Scientist: How can an antibody grip a surface that mixes charged side chains, oily helical patches and exposed loop backbone? That is the problem posed by this STAS domain-containing protein from Micromonosporaceae.

The target is: MTTRELRRVALDGELTIMTAAESKERLLTALPGSGGLRVDLAGVEEIDTAGLQVLLLTRREAESMSLPFELTAPAPGVAAVLALAGLTTAEEQ

The starting antibody Fv is: VH: EVKLVESGGGLVKPGGSLKLSCTASGIILSDFWMSWVRQIPEKRLEWVASISTFGYTLYPDSVKGRFTISRDNVRNILYLQMSSLRSEDTALYYCARGSNLDYWGQGTLVTVSS VL: DIVMTQAAFSNPVTLGTSASISCRSTKSLEEEDGYYFLYWYLQKPGQSPQLLIYQGTKLFSGVPDRFSSSGSGTDFTLRISRVEAEDVGVYYCAQWLDGSLTFGGGTKLEIK

Computed backbone of the complex, before any changes:
């Protein structure tokens, strides 16, 4: 933990088709120069398939770079959707 | 041994186009974020493009719409297509590897002059 | 864009003594808990830039431990203990926050 510092990105509001391009840019641009990415979902109130694709794409990019990727603090409804898509949170790992 | 060799620089008139190449050996380019960084004569380093491992591209506003970074994974070559060139694009252009820019080529000189 | 500012020249130093090179940013580079993602590069005469320090304080492979980086917020310092003749060149700080990579203008290390 102390020798590897994950870059934190907090998302808020919607993670949906309406915000997917902005969210993708924020997440992918946080990876270069980092030791990995921690996405804080506490502020996310709504997620759809486009939002899930953004998270999955970012995870794949991080994995290809051999960098850790963590999702933290989803609200219960968001957590349920993440689980159906095979995205685990840091608490479940 | 990692080696990055840039080529394709030269003299071009304003408004012209030029395509730079970066040939890599000792690494697979698609495993890394790759960037083009230019050095304006005497001092300044300026980032001009990056491409992610899956092909997501980034550009500063100064070149957005005029420059395109791309990669040929079969030949292991990184490209920078430059168009609508201006005198302020005159620089030595380096390709650089990774999210930390931990390996740099020797650069290829682009001169934009009438 | 985040502007990185460096003085063009360091105070001249005697070989074997310490040198410090300053870098300032227009926006805080600190992440949670005081960590920051700053880079230092050296360009020796006639050479391409080479990475010295990445992700704030981490030494790149092969870089001697007489190089170190410190700082917080918007103010950062590269320290070189026991300066050697091979350390001559231009030192650049850099940052890659919010998808924009920017470099300082470079500081030339001068030896008396």
């Amino acid at each position: 933990m102390t020798t590897r510092e994950l870059r934190r990105v907090a998302l808020d509001g919607e993670l949906t088709i309406m915000t997917a391009a902005e969210s993708k840019e924020r997440l992918l641009t946080a990876l270069p120069g980092s030791g990995g990415l921690r996405v804080d979902l506490a502020g996310v109130e709504e997620i759809d398939t486009a939002g899930l694709q953004v998270l999955l794409l970012t995870r794949r990019e991080a994995e290809s770079m051999s960098l850790p990727f963590e999702l933290t603090a989803p609200a219960p409804g968001v957590a349920a959707v993440l689980a159906l898509a095979g995205l685990t949170t840091a608490e479940e790992q | 041994e990692v080696k990055l060799v840039e080529s394709g620089g030269g003299l071009v008139k304003p408004g012209g186009s030029l395509k730079l190449s970066c040939t890599a050996s000792g690494i697979i380019l698609s495993d890394f974020w790759m960037s083009w960084v230019r050095q304006i004569p005497e001092k300044r380093l300026e980032w001009v493009a990056s491409i992610s491992t899956f092909g997501y591209t980034l550009y500063p506003d100064s070149v957005k719409g005029r420059f395109t970074i791309s990669r040929d994974n079969v030949r292991n070559i990184l490209y920078l297509q430059m168009s609508s060139l201006r005198s302020e694009d005159t620089a030595l252009y380096y390709c650089a590897r990774g999210s930390n820019l931990d390996y740099w080529g020797q650069g290829t000189l682009v001169t934009v002059s009438s | 864009d985040i502007v990185m500012t460096q003085a063009a020249f360091s105070n001249p130093v005697t070989l074997g003594t310490s040198a410090s090179i300053s870098c300032r940013s227009t926006k805080s580079l600190e992440e949670e808990d005081g960590y920051y993602f700053l880079y230092w590069y050296l360009q020796k005469p006639g050479q391409s830039p080479q990475l010295l320090i990445y992700q704030g304080t981490k030494l790149f492979s092969g870089v001697p431990d007489r190089f170190s980086s410190s700082g917080s917020g918007t103010d950062f310092t590269l320290r070189i203990s026991r300066v050697e003749a091979e350390d001559v060149g231009v030192y650049y700080c850099a940052q890659w926050l919010d998808g924009s990579l920017t470099f300082g203008g470079g500081t030339k290390l001068e030896i008396k």

Colleague: Every structure and binding change here is computed, and none is confirmed by measurement. Numbering runs sequentially along each chain, with HC and LC marking the antibody's heavy and light chains.

Scientist: In the first trial, what's the likely effect of HC S99N + LC G99A?

Colleague: Likely a loss in binding. In CDR-H3, HC Asn99 keeps serine's contacts with target Pro32 and Gly33, and reaches Met65 and Ser34 too. In CDR-L3, LC Ala99 presses on target Thr29, which glycine only grazes. The added contacts don't explain the loss, and the starting design stays.

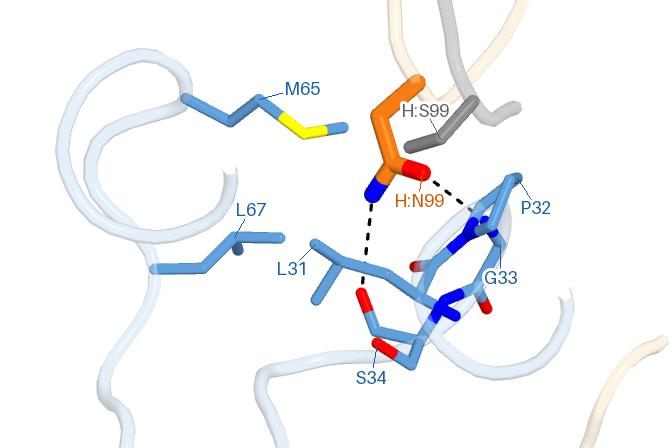
HC S99N near target Pro32, Gly33, Ser34 and Met65, with the old side chain gray, the new one orange and target residues blue. In every panel, a dashed line is a polar contact in that particular model; the text follows the consensus of the predictions, so the two can differ.

Scientist: Would LC Y35I leave the antibody binding any differently?

Colleague: No, the prediction is essentially the same. Both side chains rest against target Glu5, so this CDR-L1 contact seems not to need a ring. Tyrosine stays.

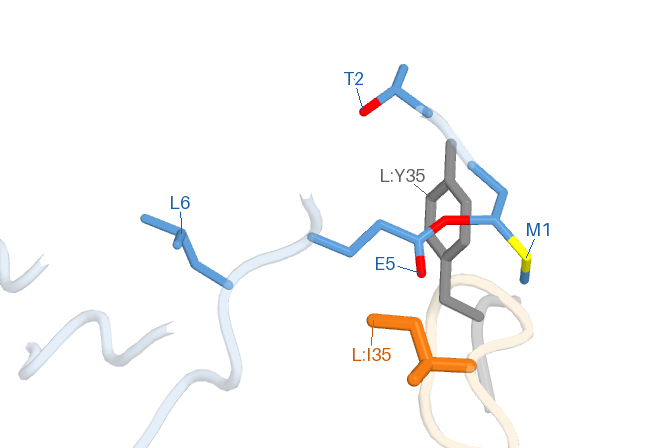
LC Y35I near target Glu5 and Leu6.

Scientist: True or false: HC W33F + LC Y36T strengthens binding.

Colleague: False; predicted binding is far weaker, with no reliable pose. HC Trp33, in CDR-H1, covers target Pro32 and Met65 and hydrogen-bonds to Glu61. Phenylalanine is smaller and lacks that donor. LC Tyr36 has no stable contact here, but its replacement may also matter.

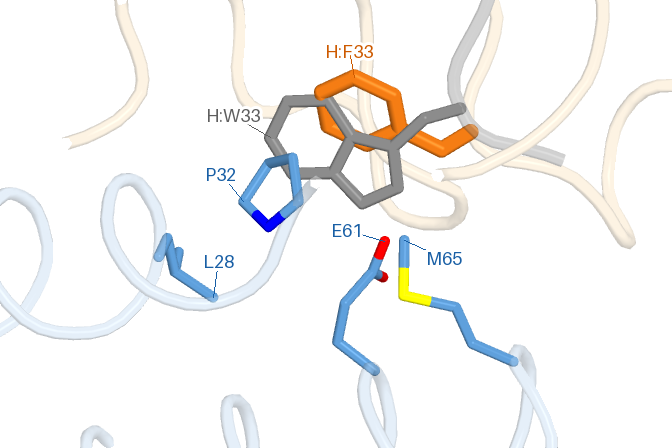
HC W33F near target Leu28, Pro32, Glu61 and Met65.

Scientist: What should we expect from HC T53N + LC Q55T?

Colleague: Likely no real change, so neither is kept. In CDR-H2, HC Asn53 retains the backbone hydrogen bond to target Glu61, while its side chain shifts to Ser64. In CDR-L2, LC Thr55 trades a hydrogen bond to target Ser34's backbone for packing. HC Trp33 loses its Glu61 bond, apparently at little net cost.

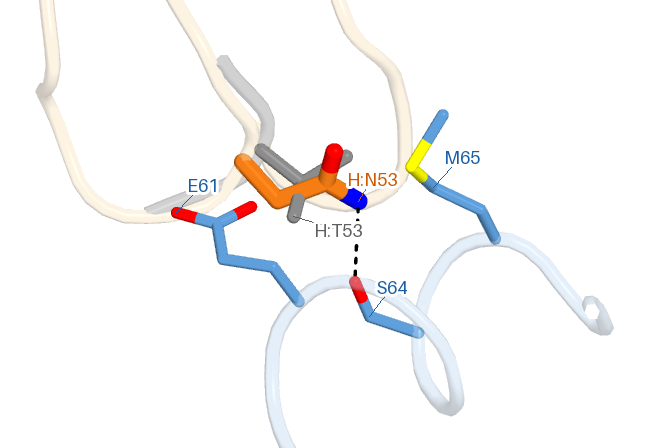
HC T53N near target Glu61, Ser64 and Met65.

Scientist: Would HC T53D + HC F54A alter binding?

Colleague: Yes, it is predicted to be far weaker, and no dependable pose emerges. Alanine removes the ring lying against target Arg60, Glu61 and Ser64, while aspartate puts negative charge beside Glu61. Either could be responsible.

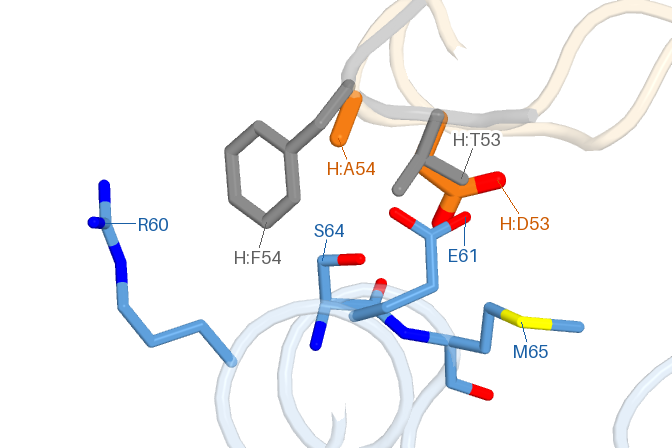
HC T53D + HC F54A, laid onto the earlier pose, near target Arg60, Glu61 and Ser64.

Scientist: True or false: HC S52H + HC F54E improves binding.

Colleague: False; computed binding drops steeply, leaving the pose uncertain. HC Ser52 hydrogen-bonds to target Glu61, and histidine may be too bulky to do the same. Glutamate replaces the ring with an acid, plausibly repelling Glu61.

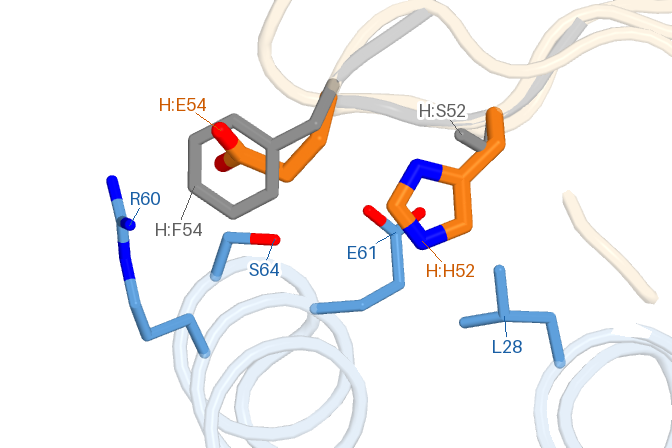
HC S52H + HC F54E, laid onto the earlier pose, near target Leu28, Arg60 and Glu61.

Scientist: What's the likely effect of LC G99N alone?

Colleague: Likely a large loss, without a trustworthy pose. Glycine just brushes target Thr29. A side chain may crowd that helix or restrict the loop's backbone, which would also fit the earlier alanine result.

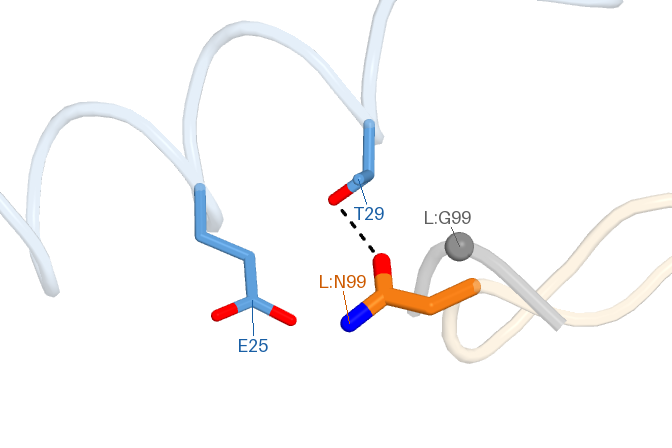
LC G99N near target Glu25 and Thr29.

Scientist: Would HC D31N make any difference?

Colleague: No, essentially none is predicted. Either residue only skims target Ser64 from CDR-H1, so the charge seems unimportant. The starting design remains the best so far.

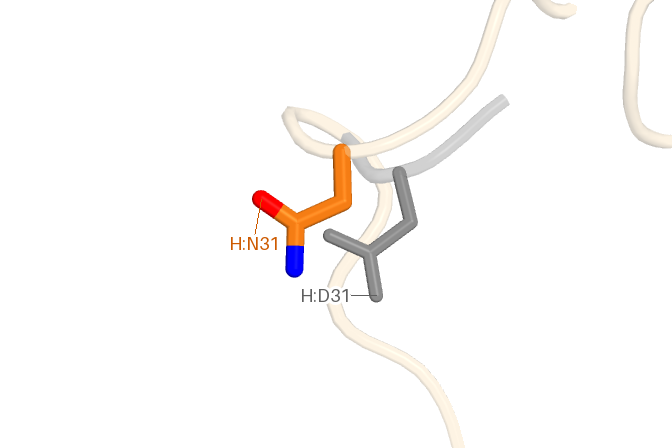
HC D31N, with no target residue close enough to be drawn.

Scientist: True or false: HC S99D + LC F37Y strengthens binding.

Colleague: True, predicted binding improves, and both changes carry forward. HC Asp99 still contacts target Pro32 and bonds to Gly33's backbone, and now reaches Met65. In CDR-L1, LC Tyr37 gives up phenylalanine's packing on target Glu5 and Ser34 but adds a hydrogen bond to Arg7, which its hydroxyl could supply. Neither change can take sole credit.

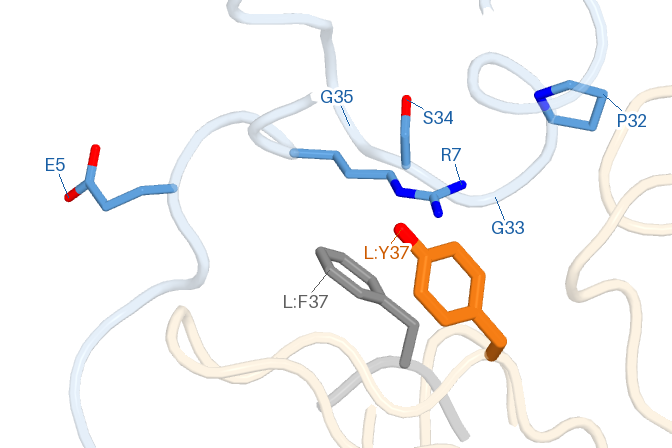
LC F37Y near target Glu5, Arg7 and Ser34.

Scientist: What's the likely result of HC W33L + LC Y37W?

Colleague: Likely a large loss, with no convincing pose. Leucine probably cannot span target Leu28, Pro32 and Met65 as HC Trp33 now does, and it cannot bond to Glu61. LC Trp37 replaces the tyrosine bonded to target Arg7 with something bulkier. Both HC Trp33 replacements fare badly, though neither comes alone.

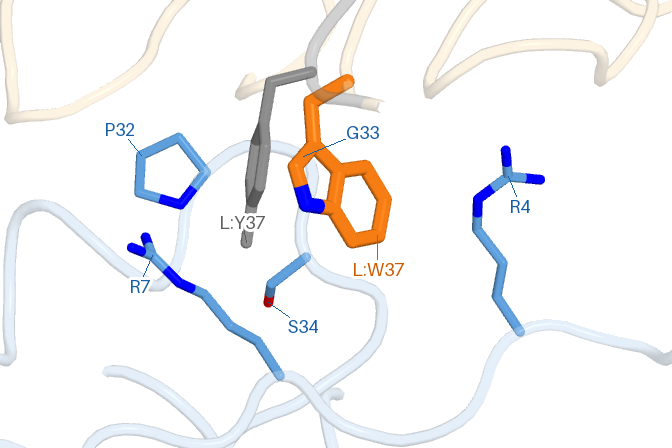
LC Y37W, laid onto the earlier pose, near target Arg7, Pro32, Gly33 and Ser34.

Scientist: Would HC T53V bind differently from the best design so far?

Colleague: Yes, more strongly in the prediction, and it is kept. Valine has threonine's shape without the hydroxyl. It loses the side-chain bond to target Glu61 but retains the backbone bond and the packing on Ser64. HC Trp33 also releases Glu61, while LC Glu31, Asp33 and Leu97 gain contacts with target Arg7. The hydroxyl seems dispensable, and the gain may come from the whole interface resettling.

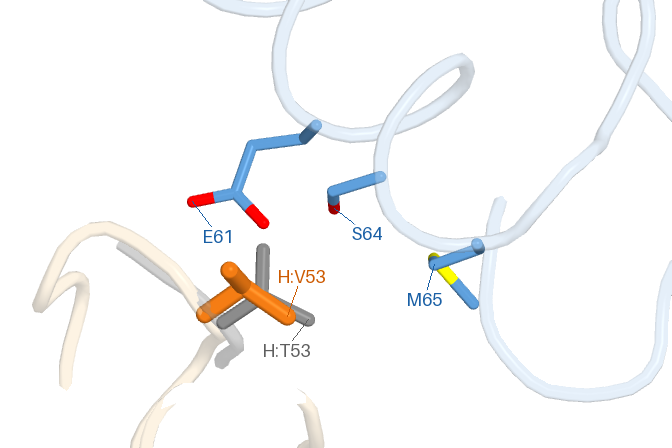
HC T53V near target Glu61, Ser64 and Met65.

Scientist: True or false: LC G56N + LC L97Y tightens binding.

Colleague: True, modelled binding improves, making this the best design so far. Yet neither LC Asn56 in CDR-L2 nor LC Tyr97 in CDR-L3 holds a steady contact, and leucine's backbone bond to target Arg7 disappears. The benefit may be indirect: LC Asp33 gains a salt bridge and backbone bond with target Arg8, and HC Phe54 shifts from target Ser64 to Leu57.

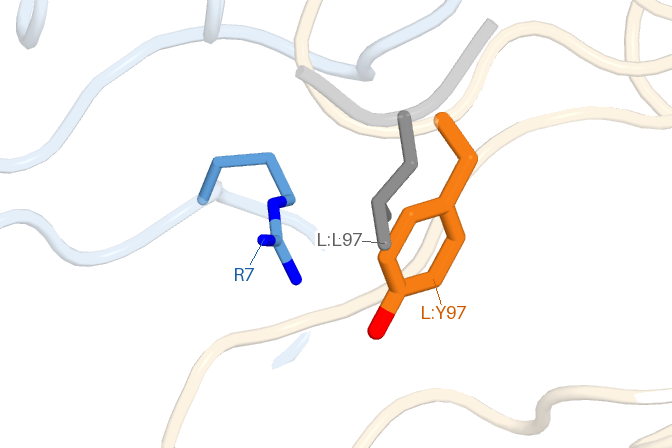
LC L97Y near target Arg7.

Scientist: What's the likely effect of HC D99F?

Colleague: Likely a large loss. The ring adds target Leu31 and Leu67 to the packing on Pro32 and Met65, but the bond to Gly33's backbone goes, as does LC Asp33's hold on target Arg8. Bulk may displace the antibody. The Gly33 bond alone seems no guarantee, since the earlier asparagine variant has it too.

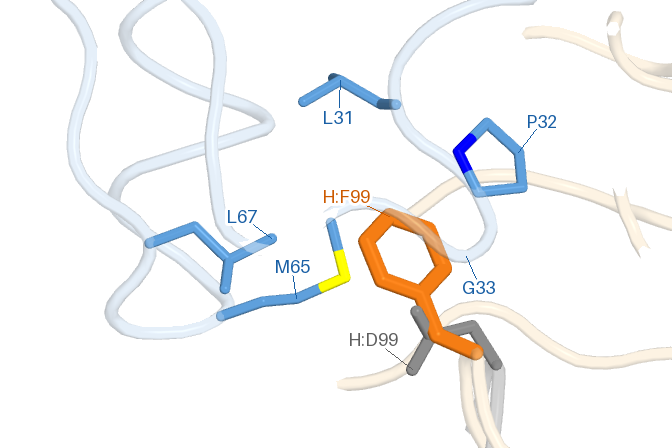
HC D99F near target Leu31, Pro32, Gly33, Met65 and Leu67.

Scientist: Would LC Y35H + LC Y36H change binding?

Colleague: Yes, it is expected to be much weaker. LC His35 adds a hydrogen bond to target Glu5. But LC Tyr36 by now bonds to target Arg7 and Ala30's backbone and lies against Gly33 and Ser34, and histidine keeps none of this. That is the likelier cause, since LC position 35 tolerates isoleucine earlier. The link to target Arg8 also breaks.

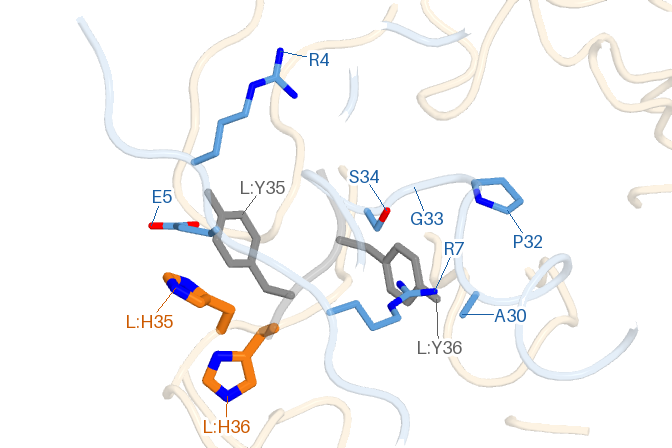
LC Y35H + LC Y36H near target Glu5, Arg7, Ala30, Gly33 and Ser34.

Scientist: True or false: HC F54Y + LC G99N strengthens binding.

Colleague: False; predicted binding gets far weaker. HC Tyr54 preserves phenylalanine's contacts with target Leu57, Arg60 and Glu61. LC Asn99 replaces glycine's backbone bond to target Thr29 with packing, and the Arg8 salt bridge is lost. Asparagine is the stronger suspect, given its effect alone.

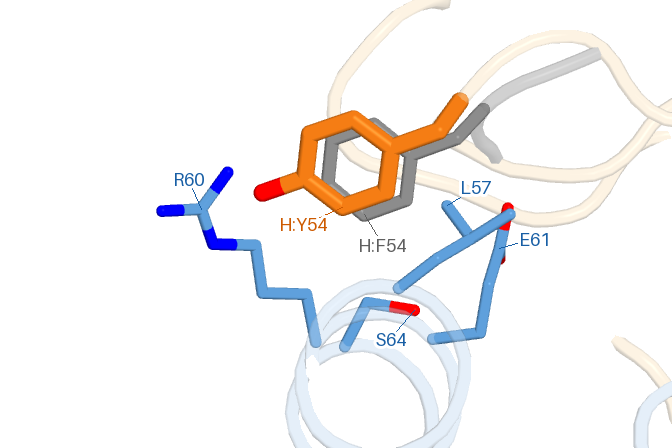
HC F54Y near target Leu57, Arg60 and Glu61.

Scientist: What's the likely effect of HC F54I + LC Y35R?

Colleague: Likely a loss. HC Ile54 touches the same target residues as the ring. LC Arg35 leaves target Glu5 for Gly33 and Ser34, while LC Asp33 loses target Arg8 and LC Gly34 its bond to Arg7. Positive charge may sit poorly near those arginines, though the two changes can't be separated.

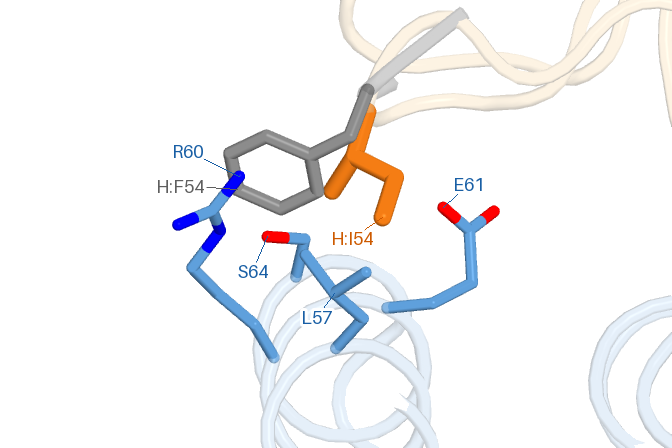
HC F54I near target Leu57, Arg60 and Glu61.

Scientist: Which design comes out best overall?

Colleague: The one carrying HC T53V + HC S99D + LC F37Y + LC G56N + LC L97Y. It is predicted to bind far better than the start, with a confidently modelled interface.

Its sequence is: VH: EVKLVESGGGLVKPGGSLKLSCTASGIILSDFWMSWVRQIPEKRLEWVASISVFGYTLYPDSVKGRFTISRDNVRNILYLQMSSLRSEDTALYYCARGDNLDYWGQGTLVTVSS VL: DIVMTQAAFSNPVTLGTSASISCRSTKSLEEEDGYYYLYWYLQKPGQSPQLLIYQNTKLFSGVPDRFSSSGSGTDFTLRISRVEAEDVGVYYCAQWYDGSLTFGGGTKLEIK

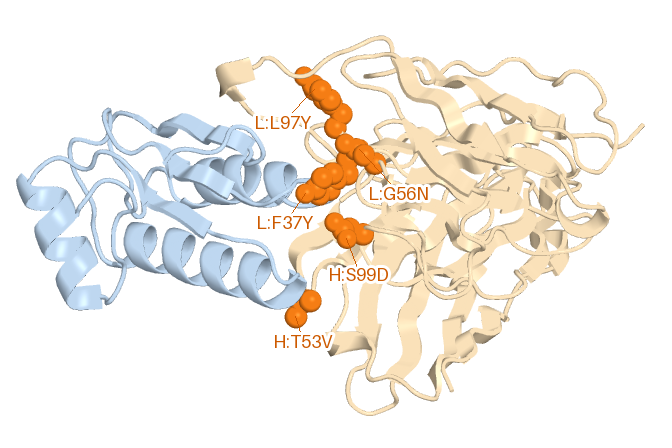
The whole final complex, with the target pale blue, the antibody pale orange and side chains differing from the start as orange spheres.

Scientist: So what does this target want from a binder?

Colleague: On the heavy chain, the predictions favor a broad ring, HC Trp33, over target Pro32 and Met65, with a compact polar residue, HC Asp99, reaching Gly33's backbone. Along the target helix bearing Glu61, they favor small HC Ser52 for hydrogen bonding, with nonpolar HC Val53 and Phe54 for packing.

On the light chain, they favor acids, LC Asp33 and Asp98, opposite target Arg8 and Arg7 respectively. LC Tyr36 and Tyr37 line the target loop around Gly33, and LC Gly99 lets the backbone approach Thr29.

They argue against a side chain at LC 99 or a bulky ring at HC 99. Less certainly, because those changes come in pairs, they discourage acids beside target Glu61 and shrinking HC Trp33 or LC Tyr36. Extra contacts at one position can accompany weaker predicted binding, so the whole interface needs watching.